Mutational analysis of a minibinder directed at a Streptomyces clavuligerus GAF domain protein

The starting design was a 63-residue minibinder that paired its first strand with a strand of its target, a GAF domain protein from Streptomyces clavuligerus, and laid its helix alongside. All structures and binding outcomes described here were computational predictions, not measurements.

Target sequence: MTHPAAPHPNTQVQVPGGVPVLPGPPAVRAGRLAELGLDRRPRPDLDEAATALGRAADADYAMVNILTQDGQWFAGLYRAPRPHLPLIPRTMPLTDGFCPALTARGGLALVLTDVHDHPRLRSNAVVDQLGIRSYVGAPLIDPATGITLATLCFINTTALPQKTEHDQLHLIKTRRDELNPRLFHPALPATP

Starting binder sequence: MSSLVFEYPAEIDGKKKPVLVRAEKNPDGKTATVTYFSGIAEFSKEILEFFFPGYKFIIKIKE

In silico complex, binder last:
């Protein structure tokens, strides 16, 4: 199935090495994140969500990853208690990792079993620095604005097993749907 | 053998429905087989080129 005469620019314009452009106007994104308490304050509830996902997926890392114009903020962060897994800081530039680039391209629920077969992903700093081999993620879309403000994801230092892709997609979508109302509900109390 | 599975919310017949796409690199290192499980293909081309730059795509549609 082909499109009729499509506007030509997007199929040929890649911005290699450029900073991904996040969806939505920057002021709207920043304002909504502040209203939701997703402005780099501690969120033990989001750490709990990341931990539950990481355990359910038997993953090396899992995150609730807030996407800001200044970078990524891991409001929820889980690292498995395995030897030799590096610590990940709670901030990361938008050029690192996979979430910003995928969000700039539509913010899709996605399972990637082995990044080594994908040249643009293989060159990402997290592959060399953290040994990341696989990625499963889903967008967290703000119902008030329609903007993808965050991603829920888990990553591993090994490739995903064969024939598990649909189960992994189901898992991430299910956990994203459970998290959505908690993330976008401003009345959740802070724990002292 | 690596694979990519992704889902895109689309409008089909006036309703929002996810479009499931599976892409697998073929052993020739030059083509990838792309299966669409809802019959909608054209949106995903930019995504596929990002993951498989310069590849030729062999399209399959399943119901």
């Amino acid at each position: 199935m082909t499109h009729p005469a499509a506007p030509h620019p997007n199929t040929q314009v890649q911005v290699p090495g450029g900073v991904p452009v996040l969806p939505g106007p920057p002021a709207v994104r920043a304002g909504r994140l502040a209203e939701l308490g997703l402005d780099r304050r501690p969120r033990p509830d989001l750490d709990e969500a990341a931990t539950a996902l990481g355990r359910a997926a038997d993953a090396d890392y899992a995150m609730v990853n807030i996407l800001t114009q200044d970078g990524q903020w891991f409001a929820g962060l889980y690292r498995a208690p395995r030897p030799h897994l590096p610590l990940i800081p709670r901030t990361m530039p938008l050029t690192d990792g996979f979430c910003p680039a995928l969000t700039a391209r539509g913010g899709l629920a996605l399972v990637l079993t082995d990044v080594h077969d994908h040249p643009r992903l293989r060159s990402n700093a997290v592959v060399d620095q953290l040994g990341i081999r696989s990625y499963v993620g889903a967008p967290l879309i703000d119902p008030a604005t329609g903007i993808t403000l965050a991603t829920l994801c888990f990553i591993n230092t090994t490739a995903l097993p064969q024939k598990t892709e649909h189960d992994q997609l189901h898992l991430i979508k299910t956990r994203r749907d459970e998290l959505n109302p908690r993330l976008f509900h401003p009345a959740l109390p802070a724990t002292p | 053998m690596s694979s990519l599975v992704f889902e895109y919310p689309a409008e089909i017949d006036g309703k929002k429905k996810p479009v499931l796409v599976r892409a697998e690199k073929n052993p020739d290192g030059k083509t990838a087989t792309v299966t669409y499980f809802s019959g909608i293909a054209e949106f995903s081309k930019e995504i596929l080129e990002f993951f498989f730059p310069g590849y030729k795509f062999i399209i399959k549609i399943k119901e």

Binder Ser3, Val5 and Glu7 made backbone hydrogen bonds with target Thr113, Val111 and Ala109, respectively. Binder Leu4, Phe6 and Phe51 shared a hydrophobic patch around target Leu110. In each trial, mutations were made in the binder and compared with the current lead, initially the starting design.

Trial 1 introduced Leu4→Met/Val5→Leu. Leu4 had touched target Leu110 and Leu112, and Val5 target Glu165. Binding after these mutations was predicted to be stronger, and the variant became the current lead. Met4 kept the same partners, while Leu5 preserved the strand pairing and also reached target His166 and Leu169. The longer side chain probably filled the space against that helix better, although neither mutation was tested alone.

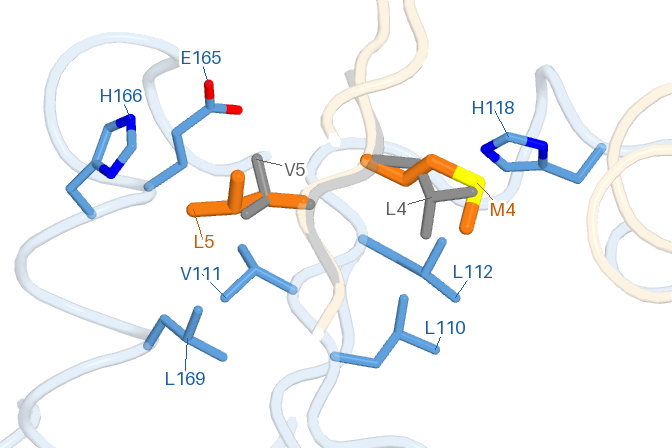
Leu4→Met/Val5→Leu near target Leu110, Leu112, Glu165, His166 and Leu169, with old side chains gray, new ones orange and target residues blue. In every panel, a dashed line is a polar contact in that particular model; the text goes by what most predictions agree on, which may be fewer bonds.

Trial 2 tested Ser3→Asp/Phe37→Pro/Phe51→Arg. Ser3 had hydrogen-bonded to target Thr113 and Glu165, Phe37 had grazed His166, and Phe51 had rested among target leucines and His118. Introducing these mutations gave far looser predicted binding, with no reliable placement of the binder. Arginine would put a charge in the hydrophobic patch, and aspartate might repel Glu165.

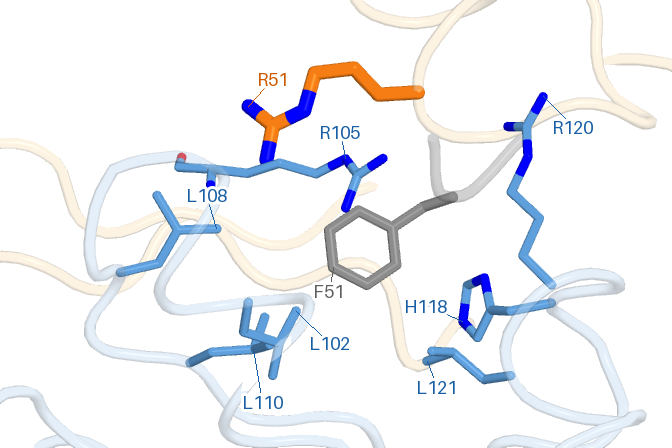
Phe51→Arg, overlaid on the earlier pose, near target Leu102, Leu110, His118 and Leu121.

Trial 3 combined Met4→Gln/Glu24→Pro/Phe50→Leu/Pro53→Glu. On the target, Met4 had contacted Leu110 and Leu112, Glu24 had brushed Gln162, Phe50 had met Arg105, Arg120 and Leu121, and Pro53 had adjoined Pro119 and Arg120. With these installed, the variant was predicted to be a far inferior binder. Its orientation was uncertain; proline may have disrupted the binder's second strand, and polar glutamine may have suited the leucines poorly.

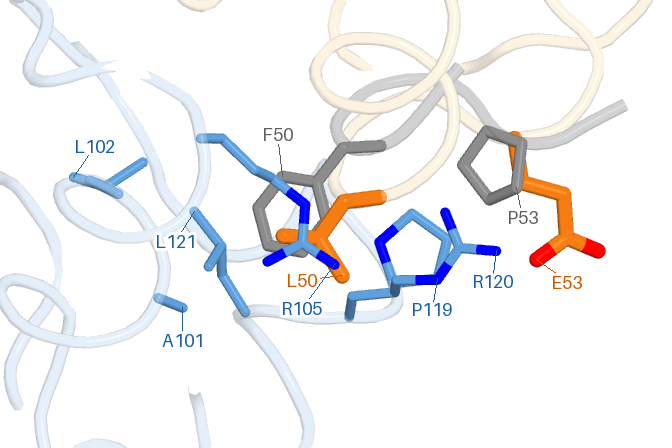
Phe50→Leu/Pro53→Glu, overlaid on the earlier pose, near target Arg105, Pro119, Arg120 and Leu121.

Trial 4 made Met1→Gly/Ser3→Met/Glu7→Ile/Leu20→Tyr. Met1 had hydrogen-bonded to target Gln162, Ser3 and Glu7 had paired with the target strand, Glu7 had formed a salt bridge with Lys173, and Leu20 had skimmed His166 and Leu169. These mutations appeared to leave predicted affinity lower. Gly1, Met3, Ile7 and Tyr20 all found target contacts, but the pairing at positions 3 and 7, the salt bridge and binder Phe6's packing disappeared. The new contacts apparently could not compensate for a frayed strand.

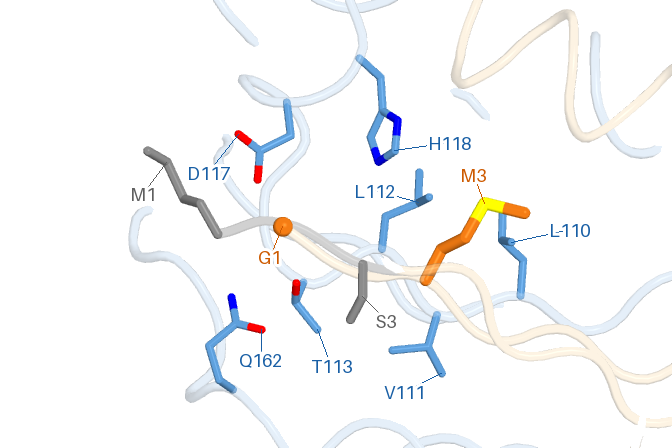
Met1→Gly/Ser3→Met near target Leu112, Thr113, Asp117 and Gln162.

Trial 5 examined Leu5→Phe/Glu7→Leu/Tyr8→Phe. Leu5 had lain against target Glu165, His166 and Leu169, Glu7 against Lys173, and Tyr8 lightly against Leu108. For the binder carrying these mutations, predicted association was disfavored relative to the current lead. Strand pairing survived, but Phe5 missed Leu169, and Leu7 touched Lys173 without offering a countercharge. Either loss could have contributed.

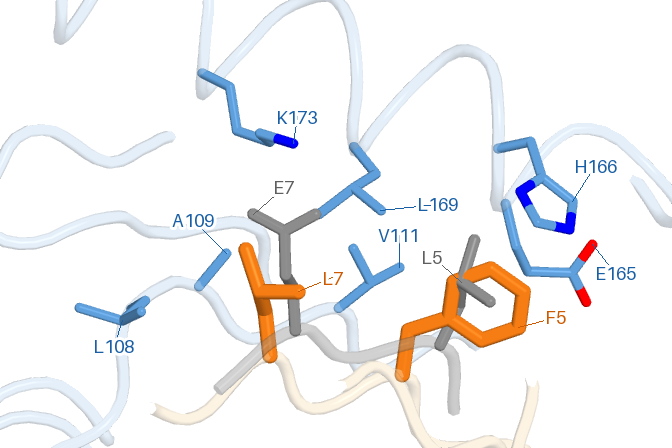
Leu5→Phe/Glu7→Leu near target Val111, His166, Leu169 and Lys173.

Trial 6 introduced Ser3→Pro/Glu7→Met/Leu20→Phe/Pro53→Phe. The original residues had contacted, respectively, target Thr113, Lys173, His166 (marginally) and Pro119, among others. Binding after this change was predicted to be much weaker, and no dependable complex emerged. Proline lacks the backbone amide hydrogen used in strand pairing, and methionine cannot form a salt bridge, so both ends of the strand may have loosened.

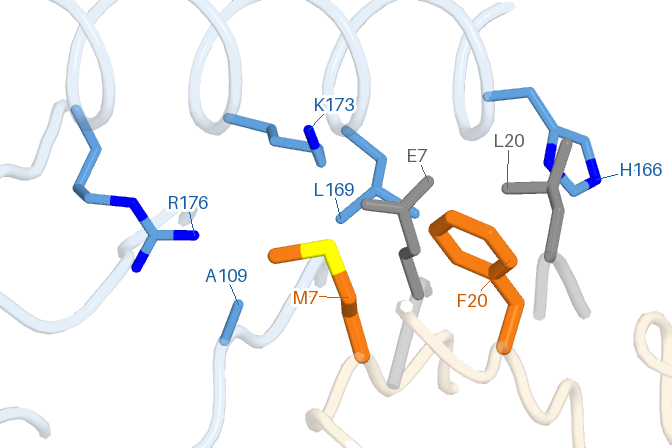
Glu7→Met/Leu20→Phe near target Ala109, His166, Leu169 and Lys173.

Trial 7 tested Thr35→Ile/Phe43→Arg/Glu63→Lys, at positions that had made no persistent target contact. Introducing them gave tighter predicted binding, and all were carried forward in the current lead. Arg43 hydrogen-bonded to the backbone of target Arg105, Gly106 and Gly107, while Ile35 and Lys63 made no lasting contact. Arginine is a long hydrogen-bond donor suited to exposed loop carbonyls, making it the likeliest contributor, though it was not isolated.

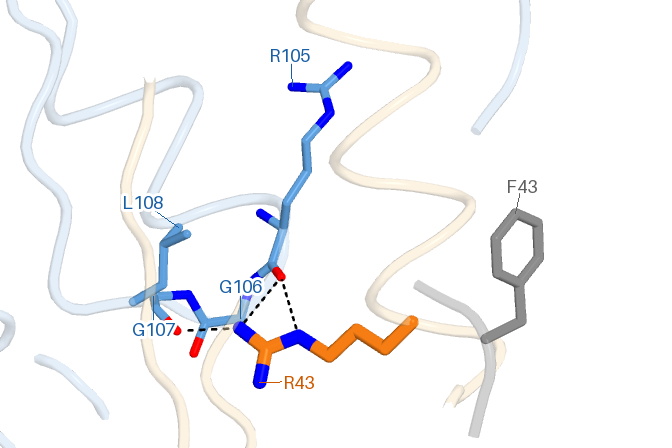
Phe43→Arg near target Arg105, Gly106 and Gly107, with the old binder overlaid on the new pose.

Trial 8 made Ser2→Lys/Phe52→Tyr. Ser2 had touched target Asp114 and hydrogen-bonded to Asp117, and Phe52 had leaned on His118. With these installed, the variant was predicted to be an inferior binder. Lys2 formed a salt bridge with Asp117 and Tyr52 retained His118, while binder Arg22 lost its hydrogen bond to target Gln162. An exposed salt bridge may have been worth less than the hydrogen bonds it replaced.

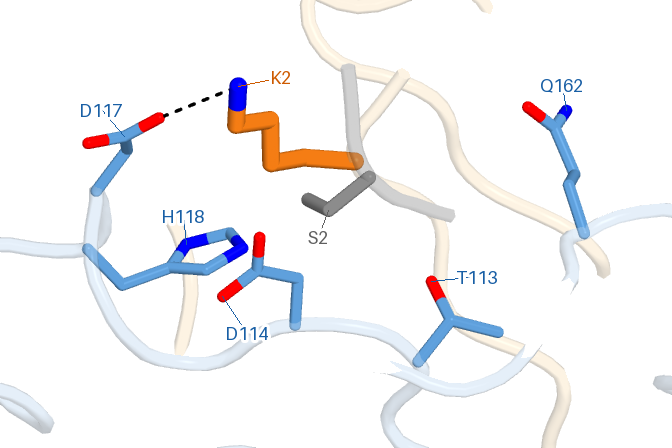
Ser2→Lys near target Asp114 and Asp117.

Trial 9 examined Ser2→Leu/Tyr8→Leu. Ser2 had engaged target Asp114 and Asp117, whereas Tyr8 had only grazed Gly107 and Leu108. These mutations seemed to leave computed affinity lower. Leu2 exchanged the aspartates for target His118, Leu8 remained peripheral, and binder Met4, Phe6 and Arg43 lost some packing. A hydrophobic side chain at position 2 probably fitted its acidic surroundings poorly.

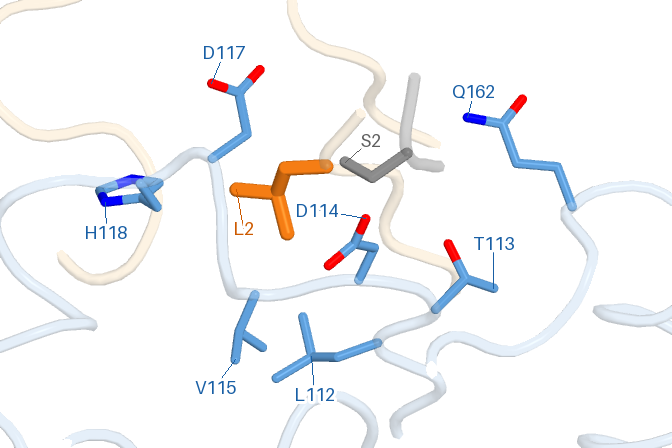
Ser2→Leu near target Asp114, Asp117 and His118.

Trial 10 combined Leu5→Tyr/Phe6→Arg/Lys25→Asn. Leu5 had packed against the target helix bearing Leu169, Phe6 had covered target Leu108 and Leu110, and Lys25 had formed a salt bridge with Asp117. For this variant, predicted association was strongly disfavored relative to the current lead. No trustworthy binding mode was found. Charge on the leucine patch, crowding at position 5 and the missing salt bridge were all plausible causes.

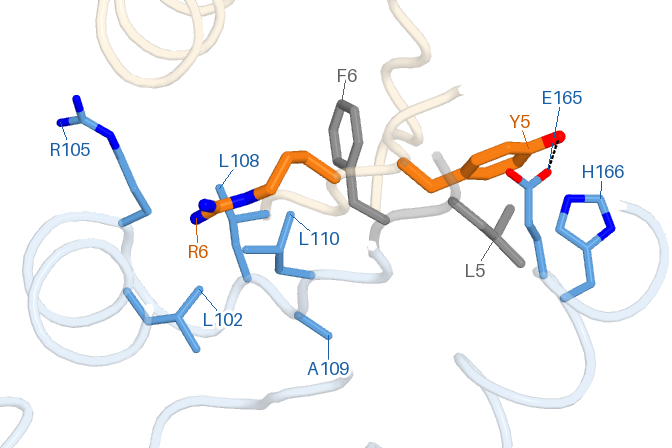
Leu5→Tyr/Phe6→Arg near target Leu108, Leu110, Glu165 and His166.

Trial 11 introduced Arg22→Glu/Gly39→Tyr/Ala41→His/Phe50→Gln. Arg22 had bonded to target Gln162 and Glu165, Phe50 had touched Arg105, Arg120 and Leu121, and Gly39 and Ala41 had lacked stable contacts. Binding after these mutations was predicted to be stronger, and the variant became the current lead. Glu22 hydrogen-bonded to target His166 but sat near the like-charged Glu165, Gln50 scarcely reached Arg120, and Tyr39 and His41 made no consistent contact. Binder Ser2 shifted from the aspartates to target Thr113 and Glu165. The contacts did not readily explain the gain.

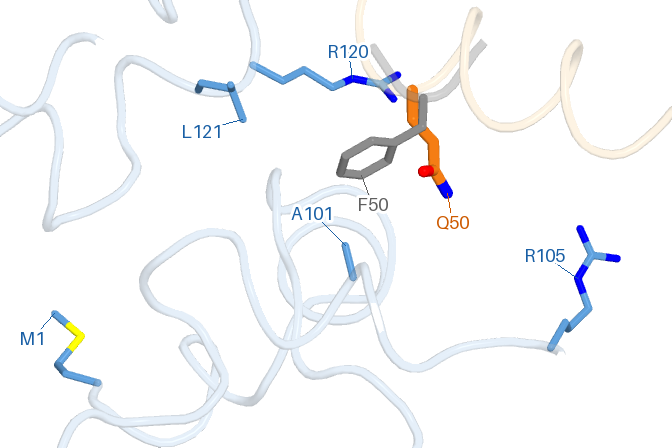
Phe50→Gln near target Arg105, Arg120 and Leu121.

Trial 12 tested Leu5→Phe/Glu7→Asp/Phe52→Leu/Pro53→Lys. The partners of the original residues had included target Leu169, Lys173, His118 and Arg120, respectively. Introducing these mutations gave much looser predicted binding and an unresolved pose. Phe5 had already featured in one setback, the shorter aspartate may have fallen short of Lys173, and Lys53 might have repelled Arg120.

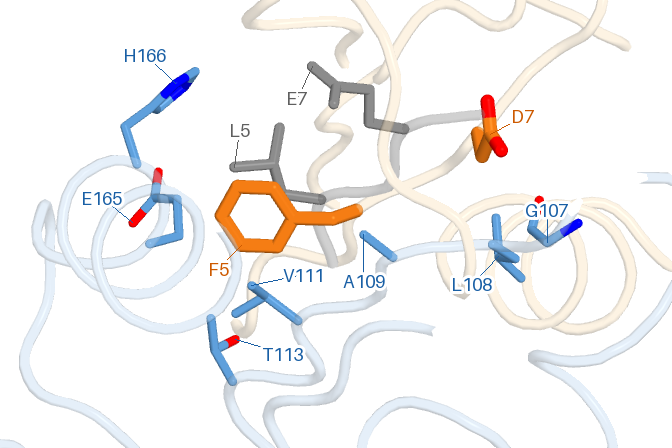
Leu5→Phe/Glu7→Asp, overlaid on the earlier pose, near target Ala109, Val111, Glu165 and His166.

Trial 13 made Phe6→Tyr/Glu46→Arg/Phe51→Ile. Both phenylalanines had sat on the target's leucine patch, and Glu46 had formed a salt bridge with target Arg105. With these installed, the variant was predicted to be a far inferior binder, and it could not be placed reliably. Charge reversal opposite Arg105 was a likely liability, as were an added hydroxyl and the loss of a broad ring on the patch.

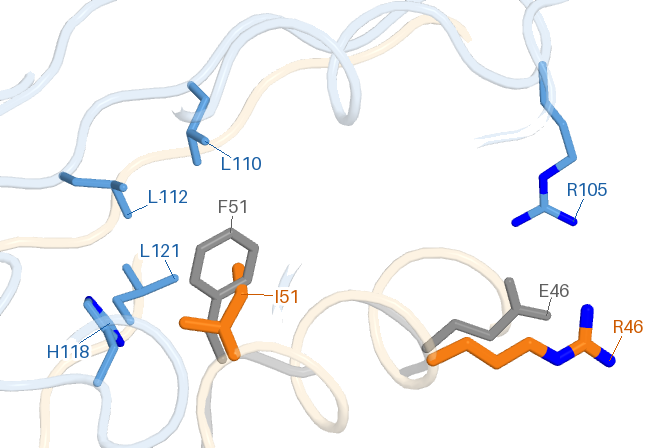
Glu46→Arg/Phe51→Ile, overlaid on the earlier pose, near target Arg105, Leu110, Leu112 and Leu121.

Trial 14 examined Leu5→Ala/Phe37→His. Both original residues had touched target His166, and Leu5 also Glu165 and Leu169. These mutations appeared to leave modelled affinity lower. Ala5 kept the backbone pairing and Glu165 but lost His166 and Leu169, and His37 only brushed His166. Smaller side chains probably left this helix underpacked.

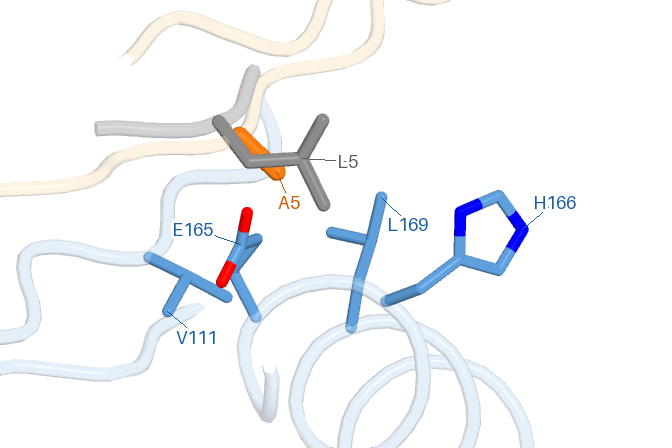
Leu5→Ala near target Val111, Glu165, His166 and Leu169.

Trial 15 combined Leu5→Gly/Glu46→Asn/Ile47→Pro/Phe51→His. Leu5 had met the target helix around His166, Glu46 had paired with target Arg105, Ile47 had touched Leu108, and Phe51 had covered Leu110, Leu112, His118 and Leu121. For the binder carrying these mutations, predicted association was heavily disfavored, without a credible pose. Glycine and proline could have destabilized the binder's strand and helix, while the other mutations removed a charge and reduced hydrophobicity.

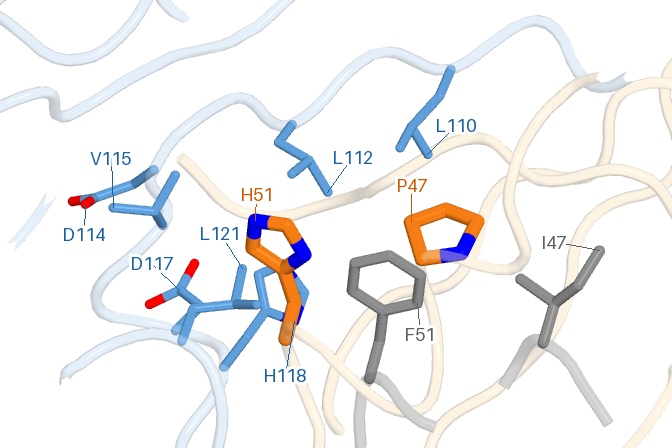
Ile47→Pro/Phe51→His, overlaid on the earlier pose, near target Leu110, Leu112, His118 and Leu121.

Trial 16 introduced Pro9→Leu/Phe37→Leu/Tyr55→Phe. Pro9 had touched target Gly106, Phe37 had touched His166, and Tyr55 had had no regular partner. Binding after these mutations was predicted to be about the same, and the current lead was retained. Leu9 lost its contact, while Leu37 and Phe55 only grazed target His166 and Pro119, respectively, suggesting a tolerant rim.

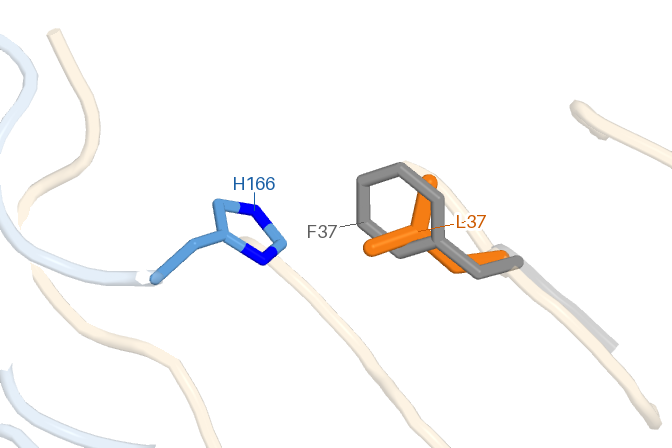
Phe37→Leu near target His166.

The best design overall came from trial 11 and carried Leu4→Met/Val5→Leu, Thr35→Ile/Phe43→Arg/Glu63→Lys and Arg22→Glu/Gly39→Tyr/Ala41→His/Phe50→Gln. It was predicted to bind far better than the starting design, with a confidently modelled interface.

Final binder sequence: MSSMLFEYPAEIDGKKKPVLVEAEKNPDGKTATVIYFSYIHERSKEILEQFFPGYKFIIKIKK

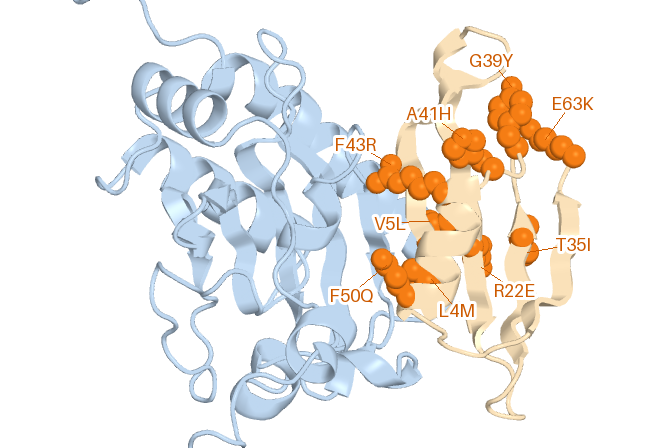
The final complex, with the target pale blue, the binder pale orange and side chains differing from the start as orange spheres.

Although mutations were always tested in groups, the predictions favored a consistent arrangement. Binder positions 3, 5 and 7 paired with target Thr113, Val111 and Ala109, with small polar serine preferred at 3, medium-sized leucine at 5 against His166 and Leu169, and glutamate at 7 reaching Lys173. Hydrophobic binder Met4, Phe6, Ile47 and Phe51 covered target Leu108, Leu110, Leu112 and Leu121. Around these, the favored binder had Arg43 donating hydrogen bonds to the target loop backbone, Glu46 opposite target Arg105, serine at 2, and Phe52 and Pro53 against target His118 to Arg120. Binder positions 9, 50 and 55 appeared more permissive. The predictions argued against polar or charged residues on the leucine patch, aromatic or very small residues at position 5, loss of the glutamates at 7 and 46, and new prolines in the binder's strands or helix.